Researcher: Let's work through a nanobody of 124 residues against a non-canonical purine NTP pyrophosphatase of the RdgB/HAM1 family, from the Microgenomates group; the sequence may be one domain of it. Enzymes of this family clear abnormal purine nucleotides from the cell's pool.
Target: MRKVLFGTTNLNKVKEASEILGVDVGSVNFEIDEVQSLDPVIVATKKSRAYFEKTKRAVFVEDVSLSFDQLNGLPGTYINDFAKAIGNQGLIKCIGKNGARGAEAKVTIVYKDKAIEKIFVGRVKGIIAKKEKGSNGFGWDSIFIPEGSKKTFAQMSLTEKNKYSMRAIAFKKFHNWLKKK
Starting nanobody: QVKLEESGGGLVQAGGSLRLSCAASERSFSRYDVAWFRQAPGAEREFVAVIRASDGSTYYADSVKGRFTISRDNAKVTVYLQMNNLKREDTAVYFCAVLKKYASGGDVKSRLYWGQGTQVTVSS

Structure prediction before any mutation:
């Protein structure tokens, strides 16, 4: 009976992962030494290795980014710190009144066990809303409208969000690979 | 621990210019992305500009584009914000921040390390 651990402090990520994977996902949180890299894949890879060494169990981690076309890819991997610093309203204001509103959400999952290390990526294009809308979800969900919808992630149920979300895309790839393992 | 020191703020007439400096004591500063943020009295903090360490590319908030220029001098371990054609709405405390990436708690984590800020006041 193998259990895969999600290295995260975010219980909303655990809930979304469990729904996509169709199983309860355990979570674990350890403070890990600073990893300084410009490449979010390298950071996620070192994070997964550190979690594996501490738990000696199969673990996965994720990195999330939200990139604005108007800002040539910013905030990108800094999205959570930008949101903490300036709020979702401040993120909207970065684009300005007449700016291009195109954006891309990306999740990178790194799985690590004793033998292997595997990477899964999910991307979804969309736009940044002109105002926050909706009260579901978390983080910047209230400002991102995925391609194919007129609603923000925060205006969707979890089931509806998972039809579009970059996290759902990445986790479905991970799930399919994990079943064949 | 990164120690950041902003300087160059002050009082300036509308249409004037100022150059802000963000200096650090740590040589690794040259390897970090550095951003400027600002906060006007009674307003939310807003993003101003960022310079990337990897390739020196720069990005600006729409409200300052064409007027402000962020630059880096690695020999002096300093990032600058050249502010031209200043307007009354540019009045704010300006903060520099270093963007460092960490792995913590199962997520790739960025941590902003902030200076104490420098006041810019634009008068008519």
């Amino acid at each position: 009976m193998r259990k895969v651990l999600f290295g995260t402090t975010n219980l909303n990520k655990v809930k979304e992962a469990s729904e996509i994977l169709g199983v309860d996902v355990g979570s674990v949180n350890f403070e890990i030494d600073e990893v300084q890299s410009l490449d979010p894949v390298i950071v996620a890879t070192k994070k997964s290795r550190a979690y594996f060494e501490k738990t000696k169990r199969a673990v996965f981690v994720e990195d999330v980014s939200l990139s604005f076309d108007q800002l040539n890819g910013l905030p990108g991997t800094y999205i959570n710190d930008f949101a903490k610093a300036i709020g979702n309203q401040g993120l909207i204001k970065c684009i300005g009144k007449n700016g291009a509103r195109g954006a891309e959400a990306k999740v990178t999952i790194v799985y690590k066990d004793k033998a292997i290390e595997k990477i899964f990526v999910g991307r979804v294009k969309g736009i940044i809303a002109k105002k926050e809308k909706g009260s579901n979800g978390f983080g910047w969900d209230s400002i991102f409208i995925p391609e194919g919808s007129k609603k923000t992630f925060a205006q969707m149920s979890l089931t509806e969000k998972n039809k579009y979300s970059m996290r759902a895309i990445a986790f479905k790839k991970f799930h399919n690979w994990l079943k064949k393992k | 621990q990164v120690k950041l020191e902003e300087s160059g703020g002050g009082l300036v007439q509308a249409g004037g210019s100022l150059r802000l400096s963000c200096a650090a004591s740590e040589r690794s500063f040259s390897r970090y992305d550095v951003a400027w943020f600002r906060q006007a009295p009674g307003a939310e903090r807003e993003f101003v500009a960022v310079i990337r360490a990897s390739d020196g590319s720069t990005y600006y908030a729409d409200s300052v584009k064409g007027r402000f220029t962020i630059s880096r001098d690695n020999a002096k371990v300093t990032v600058y914000l050249q502010m031209n054609n200043l307007k009354r709405e540019d009045t704010a405390v300006y903060f520099c921040a270093v963007l460092k990436k960490y792995a913590s708690g199962g997520d790739v984590k960025s941590r902003l390390y902030w200076g104490q800020g420098t006041q810019v006041t634009v008068s008519s």
How does it sit?

Modeller: Numbering runs straight along each chain, not by an antibody scheme. Structures and effects on binding alike come from a structure prediction model: reasonable guesses, presumably, but not measurements.

In the modelled complex, the long CDR3 does much of the work. The binder's K100 forms a salt bridge with the target's E34, D107 forms another with the target's K13, and S110 hydrogen-bonds to the target's D81. Framework residues F37, F47 and W114 add a greasy patch against the target's F82, I86, C94 and A85. CDR1 contributes D33, bonded to the target's Y78, while CDR2 places V50 and Y59 near the target's L71, N72 and L74.

Researcher: Round 1 changes one CDR3 residue, S110→L. Is predicted binding to the target increased, decreased or unchanged?

Modeller: Decreased, by prediction. S110 starts out packed against the target's D81 and hydrogen-bonded to it. The model doesn't place L110 clearly enough to say what it touches. A likely reason is that leucine's greasy side chain cannot replace a hydrogen bond to an acid. The working design keeps S110.

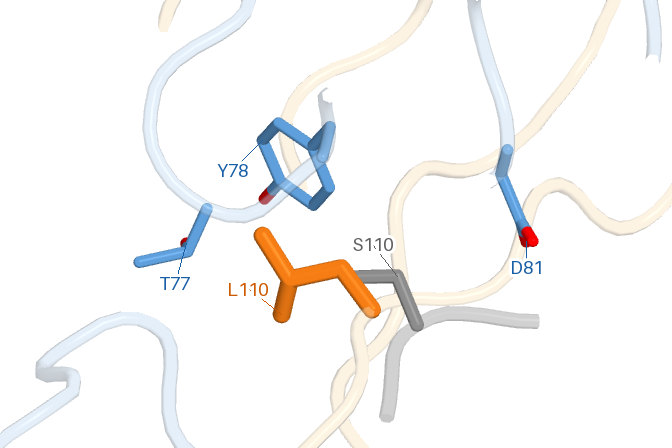
Close-up of S110→L, with the old side chain in gray, the new one in orange and the target's T77, Y78 and D81 in blue. The close-ups each come from a single predicted structure, whose polar contacts are dashed; the description keeps to bonds found in a majority of the models.

Researcher: Round 2 makes two CDR3 mutations together, Y102→N and G106→N. Do they raise, lower or preserve predicted binding?

Modeller: They preserve it, as far as the model can tell. Y102 packs on the target's E34; N102 only grazes that residue and the target's D33. G106 gives up backbone hydrogen bonds to the target's K47 and Y51, and N106 rests on the target's T9 instead. Nearby, K101 loses its bond to the target's T77 but gains packing on V35. These gains and losses may roughly cancel, though the pair can't be separated. Neither mutation is carried forward.

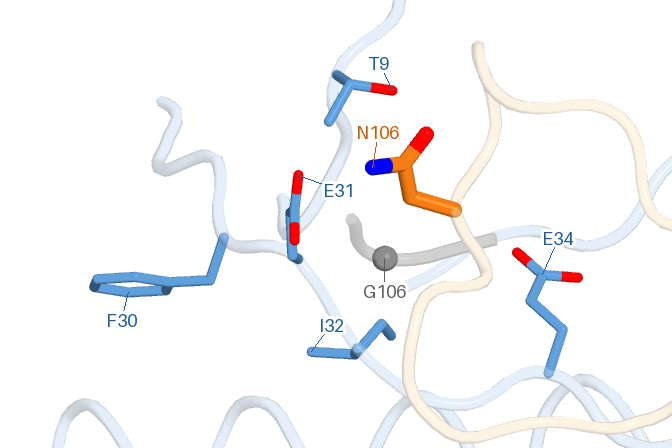
Close-up of G106→N, the old binder laid onto the new pose, with the target's T9, F30, E31, I32 and E34.

Researcher: Round 3 is K101→L, also in CDR3. Which word fits its predicted binding, stronger or weaker?

Modeller: Stronger, in the model's estimate. K101 hydrogen-bonds to the target's T77 and packs on its Y78. L101 drops the hydrogen bond, stays against Y78 and adds packing on the target's S37. Leucine probably suits this spot because it can rest on an aromatic ring without burying a charge. L101 joins the working design.

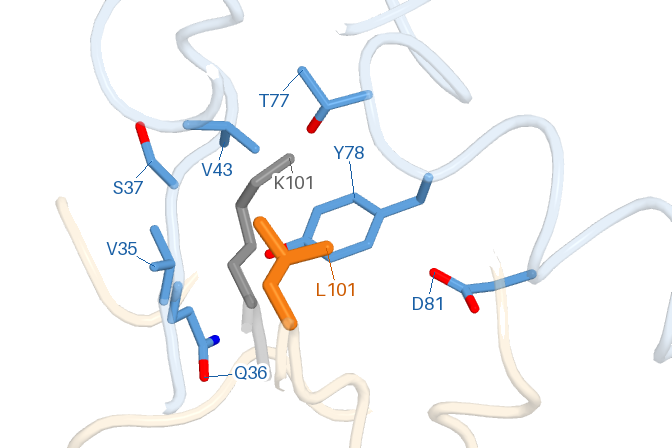
Close-up of K101→L, with target residues including V35, S37, T77 and Y78.

Researcher: Round 4 pairs Y102→L with L112→F, both in CDR3. Does the pair have better predicted affinity than the working design?

Modeller: Yes, better predicted affinity. L102 stays on the target's E34, where Y102 was. L112 packs on the target's D81 and A85; F112 keeps both and reaches F82. L101 also picks up the target's P40, while K100 loses its packing on E34. The wider aromatic side chain at 112 plausibly suits the greasy surface there, but the two mutations arrive together, so neither can claim the gain alone. Both enter the working design.

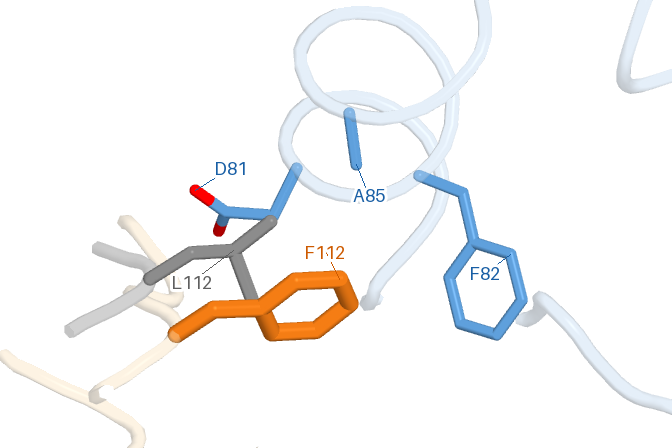
Close-up of L112→F, with the target's D81, F82 and A85.

Researcher: Round 5 moves to CDR2 with Y59→T. Is predicted binding increased, decreased or unchanged?

Modeller: Increased, by prediction. Y59 packs on the target's L71, N72 and L74 and hydrogen-bonds to N72. The smaller T59 keeps the hydrogen bond and the packing on both leucines. Elsewhere, F112 now also packs on the target's Y78. Threonine may simply offer enough here, with both a hydroxyl and a methyl group, but the contacts don't show clearly why it does better than tyrosine. T59 is carried forward.

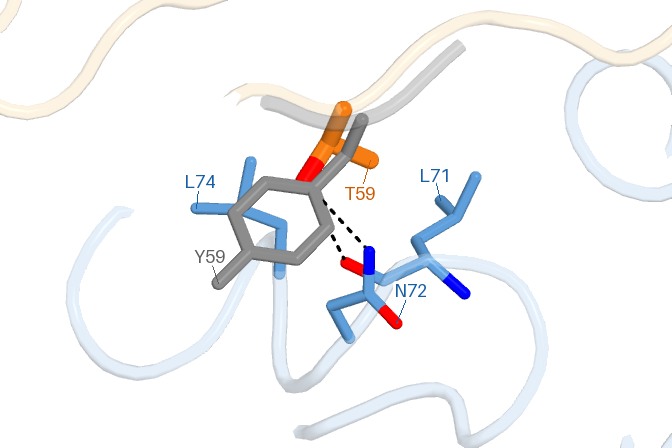
Close-up of Y59→T, with the target's L71, N72 and L74.

Researcher: Round 6 returns to position 110 with S110→I. Does it raise, lower or preserve predicted binding?

Modeller: It lowers it, and by a large margin in the prediction. In the working design, S110 packs on the target's Y78 and D81 and hydrogen-bonds to D81. I110 holds no lasting contact with the target. The loss spreads: Y32 leaves the target's Q36, D107 loses its hydrogen bond to T8, and F112 leaves Y78. As with leucine, a greasy side chain that can't hydrogen-bond seems a poor partner for D81. S110 stays.

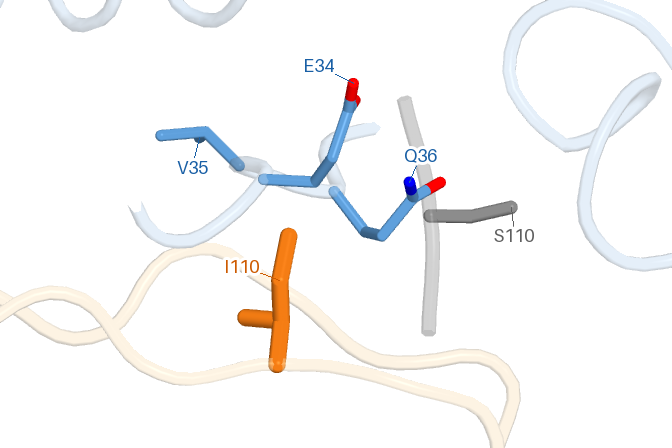
Close-up of S110→I, the old binder laid onto the new pose, with the target's E34, V35 and Q36.

Researcher: Round 7 is S104→T in CDR3. Stronger or weaker predicted binding?

Modeller: Neither; the model puts them about equal. S104 lightly brushes the target's I32, whereas T104 packs on the target's E34. The mutation adds only a methyl group and keeps the hydroxyl, so a small effect is plausible. The extra contact brings no visible gain, and the working design retains S104.

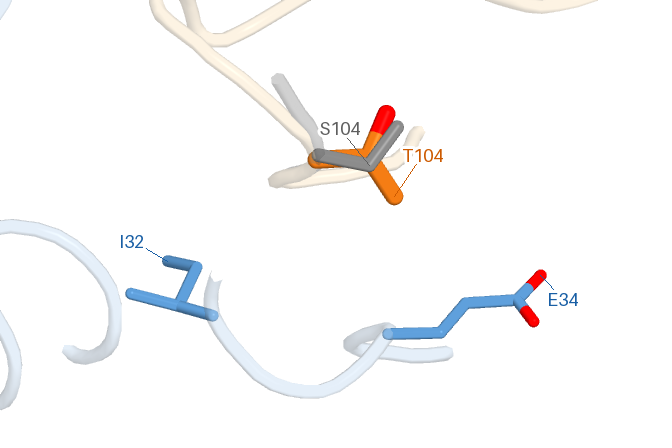
Close-up of S104→T, with the target's I32 and E34.

Researcher: Round 8 is G105→Q, next door. Does it give better predicted affinity than the working design?

Modeller: No, poorer predicted affinity. G105 lies lightly along the target's T9, N29, F30 and E31. Q105 gains a backbone-to-backbone hydrogen bond with F30, yet D33 and L101 both lose their packing on the target's Y78, and D107 loses its bond to T8. Glycine has no side chain, so the added bulk may disturb the loop. G105 remains.

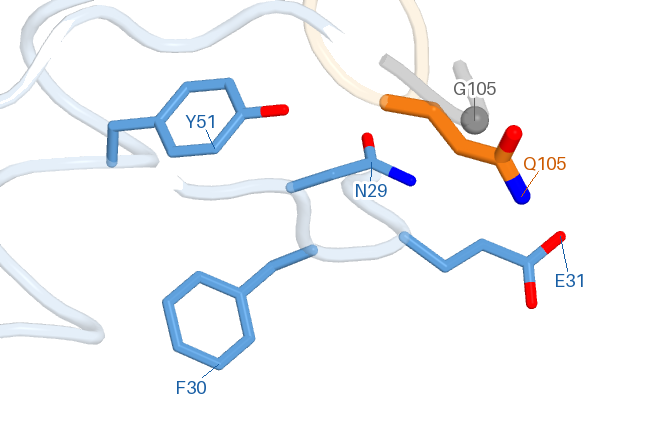
Close-up of G105→Q, with the target's N29, F30, E31 and Y51.

Researcher: Round 9 tries S54→A in CDR2. Is predicted binding increased, decreased or unchanged?

Modeller: Unchanged, by prediction. S54 only skims the target's L38, and A54 has no lasting contact at all. R45 also loses its packing on the target's I86. Removing a hydroxyl that does so little at the interface would be expected to cost little. The working design keeps S54.

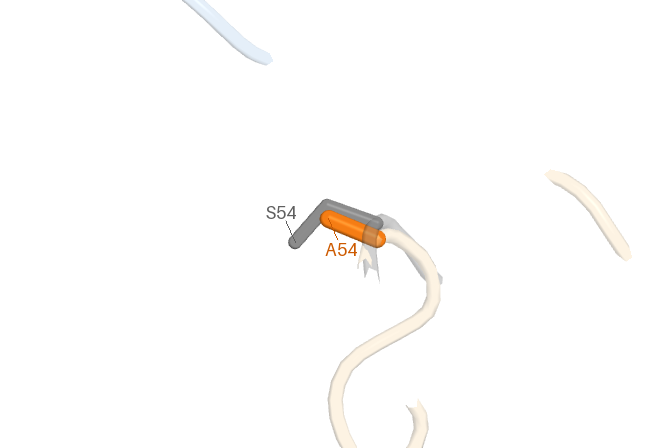
Close-up of S54→A, where no target residue is close enough to be drawn.

Researcher: Consider round 10, R111→V in CDR3. Does it raise, lower or preserve predicted binding?

Modeller: It lowers it, with a large predicted drop. Both R111 and V111 touch the target's D81 only lightly. Around them, L101 loses its packing on the target's L38 and P40, although K100 regains E34. Losing a positive charge near an acid may contribute, but the contacts hardly account for so large an effect. R111 is retained.

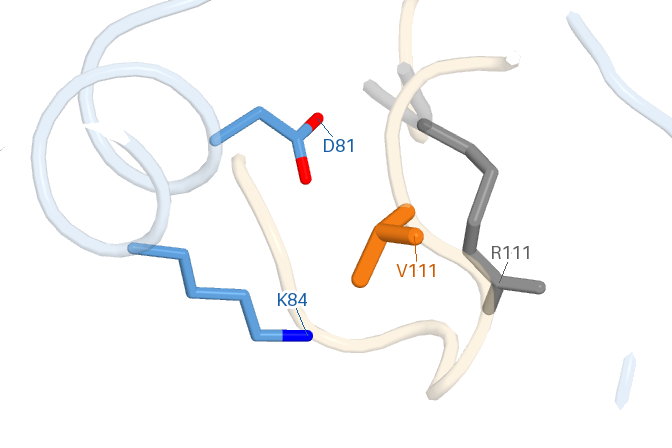
Close-up of R111→V, the old binder laid onto the new pose, with the target's D81 and K84.

Researcher: Round 11 combines G105→A with S110→K. Stronger or weaker predicted binding?

Modeller: Weaker, and far weaker by prediction. Neither A105 nor K110 keeps a lasting contact with the target, so S110's packing on Y78 and D81 and its hydrogen bond to D81 all go. F37 also comes away from the target's F82, and T59 loses its bond to N72. Lysine's positive charge might be expected to suit D81, but here it makes no such contact. The pair can't be untangled, and neither mutation is kept.

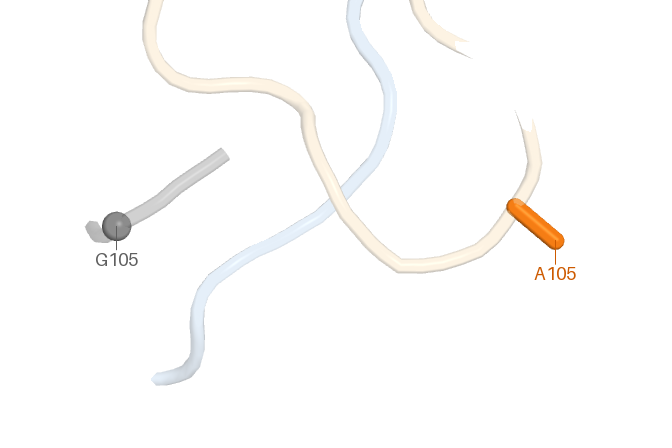
Close-up of G105→A, the old binder laid onto the new pose, where no target residue is close enough to be drawn.

Researcher: Round 12 makes D107→S and F112→L together. Is predicted affinity better than the working design's?

Modeller: No, poorer predicted affinity. D107 packs on the target's T8 and hydrogen-bonds to it; S107 merely grazes T9 and N29. F112 spans the target's Y78, D81, F82 and A85, but L112 keeps only D81. R111 gains a salt bridge with D81, which evidently isn't enough to compensate. Lost contact at both sites probably matters, in unknown shares. D107 and F112 stay.

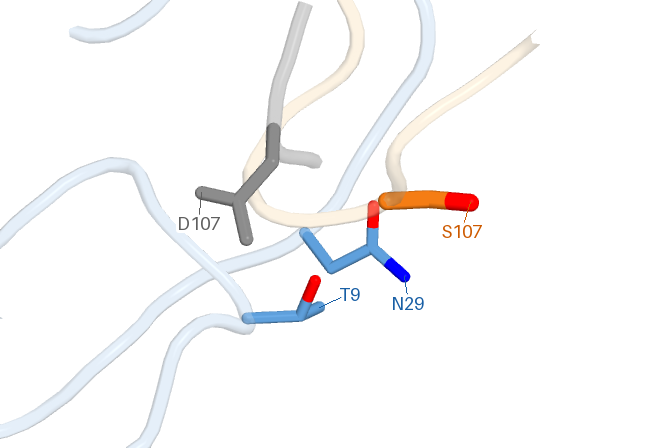
Close-up of D107→S, the old binder laid onto the new pose, with the target's T9 and N29.

Researcher: Round 13 is F112→K on its own. Is predicted binding increased, decreased or unchanged?

Modeller: Decreased, by a large predicted margin. K112 has no lasting contact in place of F112's four partners, and the whole binder settles differently on the target. V50 leaves the target's L74, and F37 trades F82 for A85. A charged, flexible side chain is probably a poor substitute for an aromatic one beside F82 and A85. F112 stays.

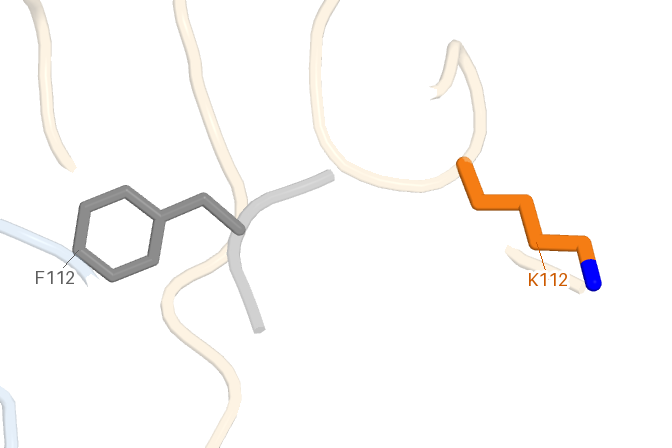
Close-up of F112→K, the old binder laid onto the new pose, where no target residue is close enough to be drawn.

Researcher: And F112→V, round 14? Does it raise, lower or preserve predicted binding?

Modeller: It lowers it, the model predicts. V112 still packs on the target's D81 but loses Y78, F82 and A85. Valine is greasy too, so its smaller size is the likelier problem. The working design holds on to F112.

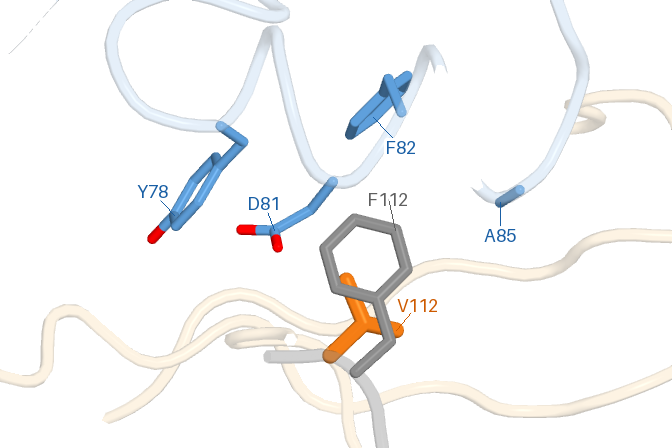
Close-up of F112→V, with the target's Y78, D81, F82 and A85.

Researcher: Round 15 joins S104→F to S110→N. Stronger or weaker predicted binding?

Modeller: Weaker, by prediction. F104 gains packing on the target's E31, but N110 only brushes D81, without S110's hydrogen bond. F37 loses F82, and T59 loses its bond to N72. Asparagine is polar yet bulkier than serine, so size may matter at 110, though F104 could share the blame. Neither is adopted.

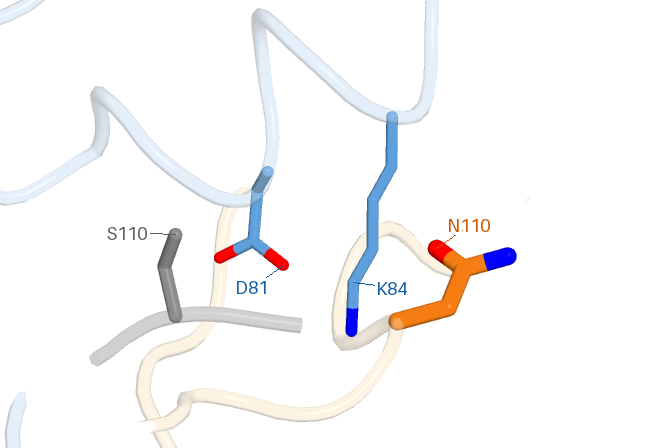
Close-up of S110→N, the old binder laid onto the new pose, with the target's D81 and K84.

Researcher: Round 16 is T58→S in CDR2. Does it have better predicted affinity than the working design?

Modeller: No, about equal predicted affinity. T58 and S58 both touch the target's N72 only lightly. The change removes one methyl group and keeps the hydroxyl, so little difference is expected. T58 stays.

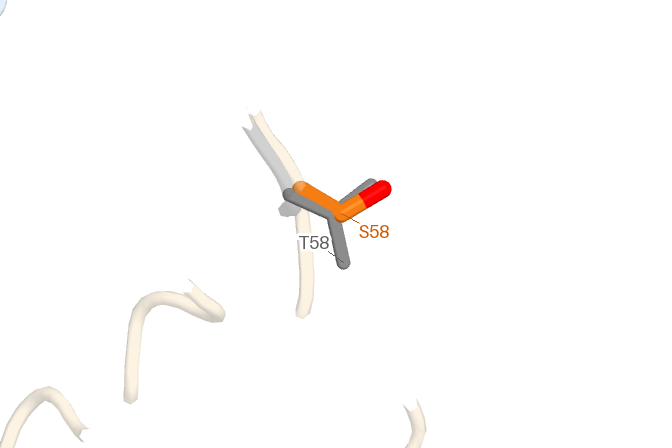
Close-up of T58→S, where no target residue is close enough to be drawn.

Researcher: Round 17 goes to CDR1 with D33→S. Is predicted binding increased, decreased or unchanged?

Modeller: Decreased, by prediction. D33 packs on the target's Y78 and hydrogen-bonds to it, while S33 barely reaches that ring. R52 gains a hydrogen bond to the backbone of the target's L71, but D62 loses its backbone pairing with C94. Serine is shorter and uncharged, which probably makes it a weaker partner for Y78. D33 is kept.

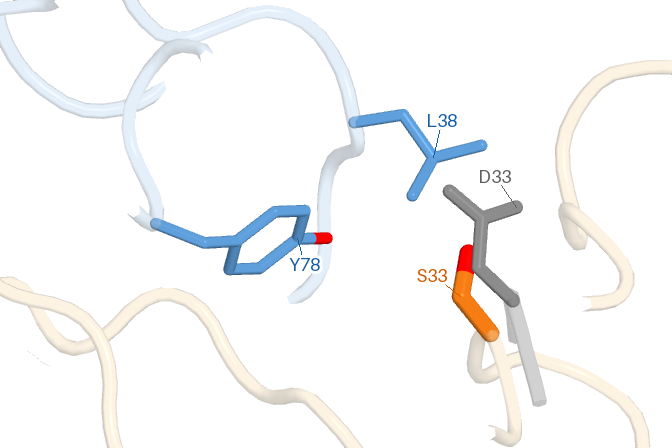
Close-up of D33→S, with the target's L38 and Y78.

Researcher: Round 18 is L99→Y in CDR3. Does it raise, lower or preserve predicted binding?

Modeller: It lowers it, and the predicted loss is large. Y99 still packs on the target's Y78, as L99 does, and its backbone gains a hydrogen bond to Q36. But F37 leaves F82, R45 leaves I86 and L101 leaves L38. The bulkier ring may push its neighbours out of place. L99 stays.

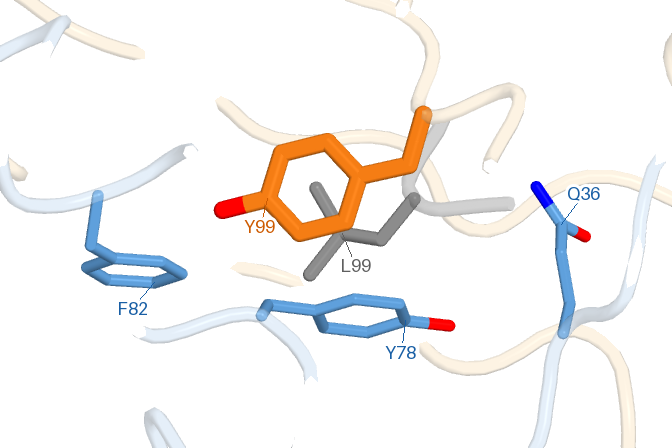
Close-up of L99→Y, with the target's Q36, Y78 and F82.

Researcher: Where does that leave the working design?

Modeller: The best design overall is the one from round 5, carrying Y59→T, K101→L, Y102→L and L112→F. Its predicted binding is far stronger than the starting design's.
Final nanobody: QVKLEESGGGLVQAGGSLRLSCAASERSFSRYDVAWFRQAPGAEREFVAVIRASDGSTTYADSVKGRFTISRDNAKVTVYLQMNNLKREDTAVYFCAVLKLLASGGDVKSRFYWGQGTQVTVSS

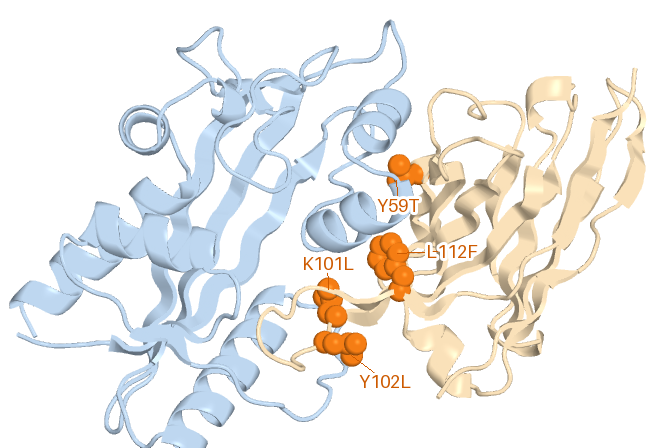
The whole final complex, target in pale blue and binder in pale orange, with the side chains that differ from the start as orange spheres.

Researcher: What does this target want from a binder, then?

Modeller: The predictions favor greasy side chains around the target's Y78 and F82. Leucine suits position 101, and leucine at 99 is favored over tyrosine. Position 112 favors phenylalanine: valine and lysine both do worse alone, and leucine does worse alongside D107→S. Phenylalanine's own arrival is paired with Y102→L, so its share of that gain is unsettled.

Facing the target's D81, the predictions favor a small serine at 110. Leucine and isoleucine both lose there; lysine and asparagine also lose, but each with a second mutation. Aspartate at 33 is favored for its bond to Y78, and threonine at 59 for keeping N72 and the two leucines.

It looks wise to keep R111, though the contacts explain it poorly, and to leave G105 without a side chain. D107 seems useful at T8, but it is never tested alone. Positions 54, 58 and 104 tolerate the small changes tried, so they offer little leverage. The framework patch of F37, F47 and W114 is never mutated, so its importance is inferred from contacts only.

Above all, avoid judging a mutation by its own contacts alone: several of the largest predicted losses come with neighbours letting go of the target.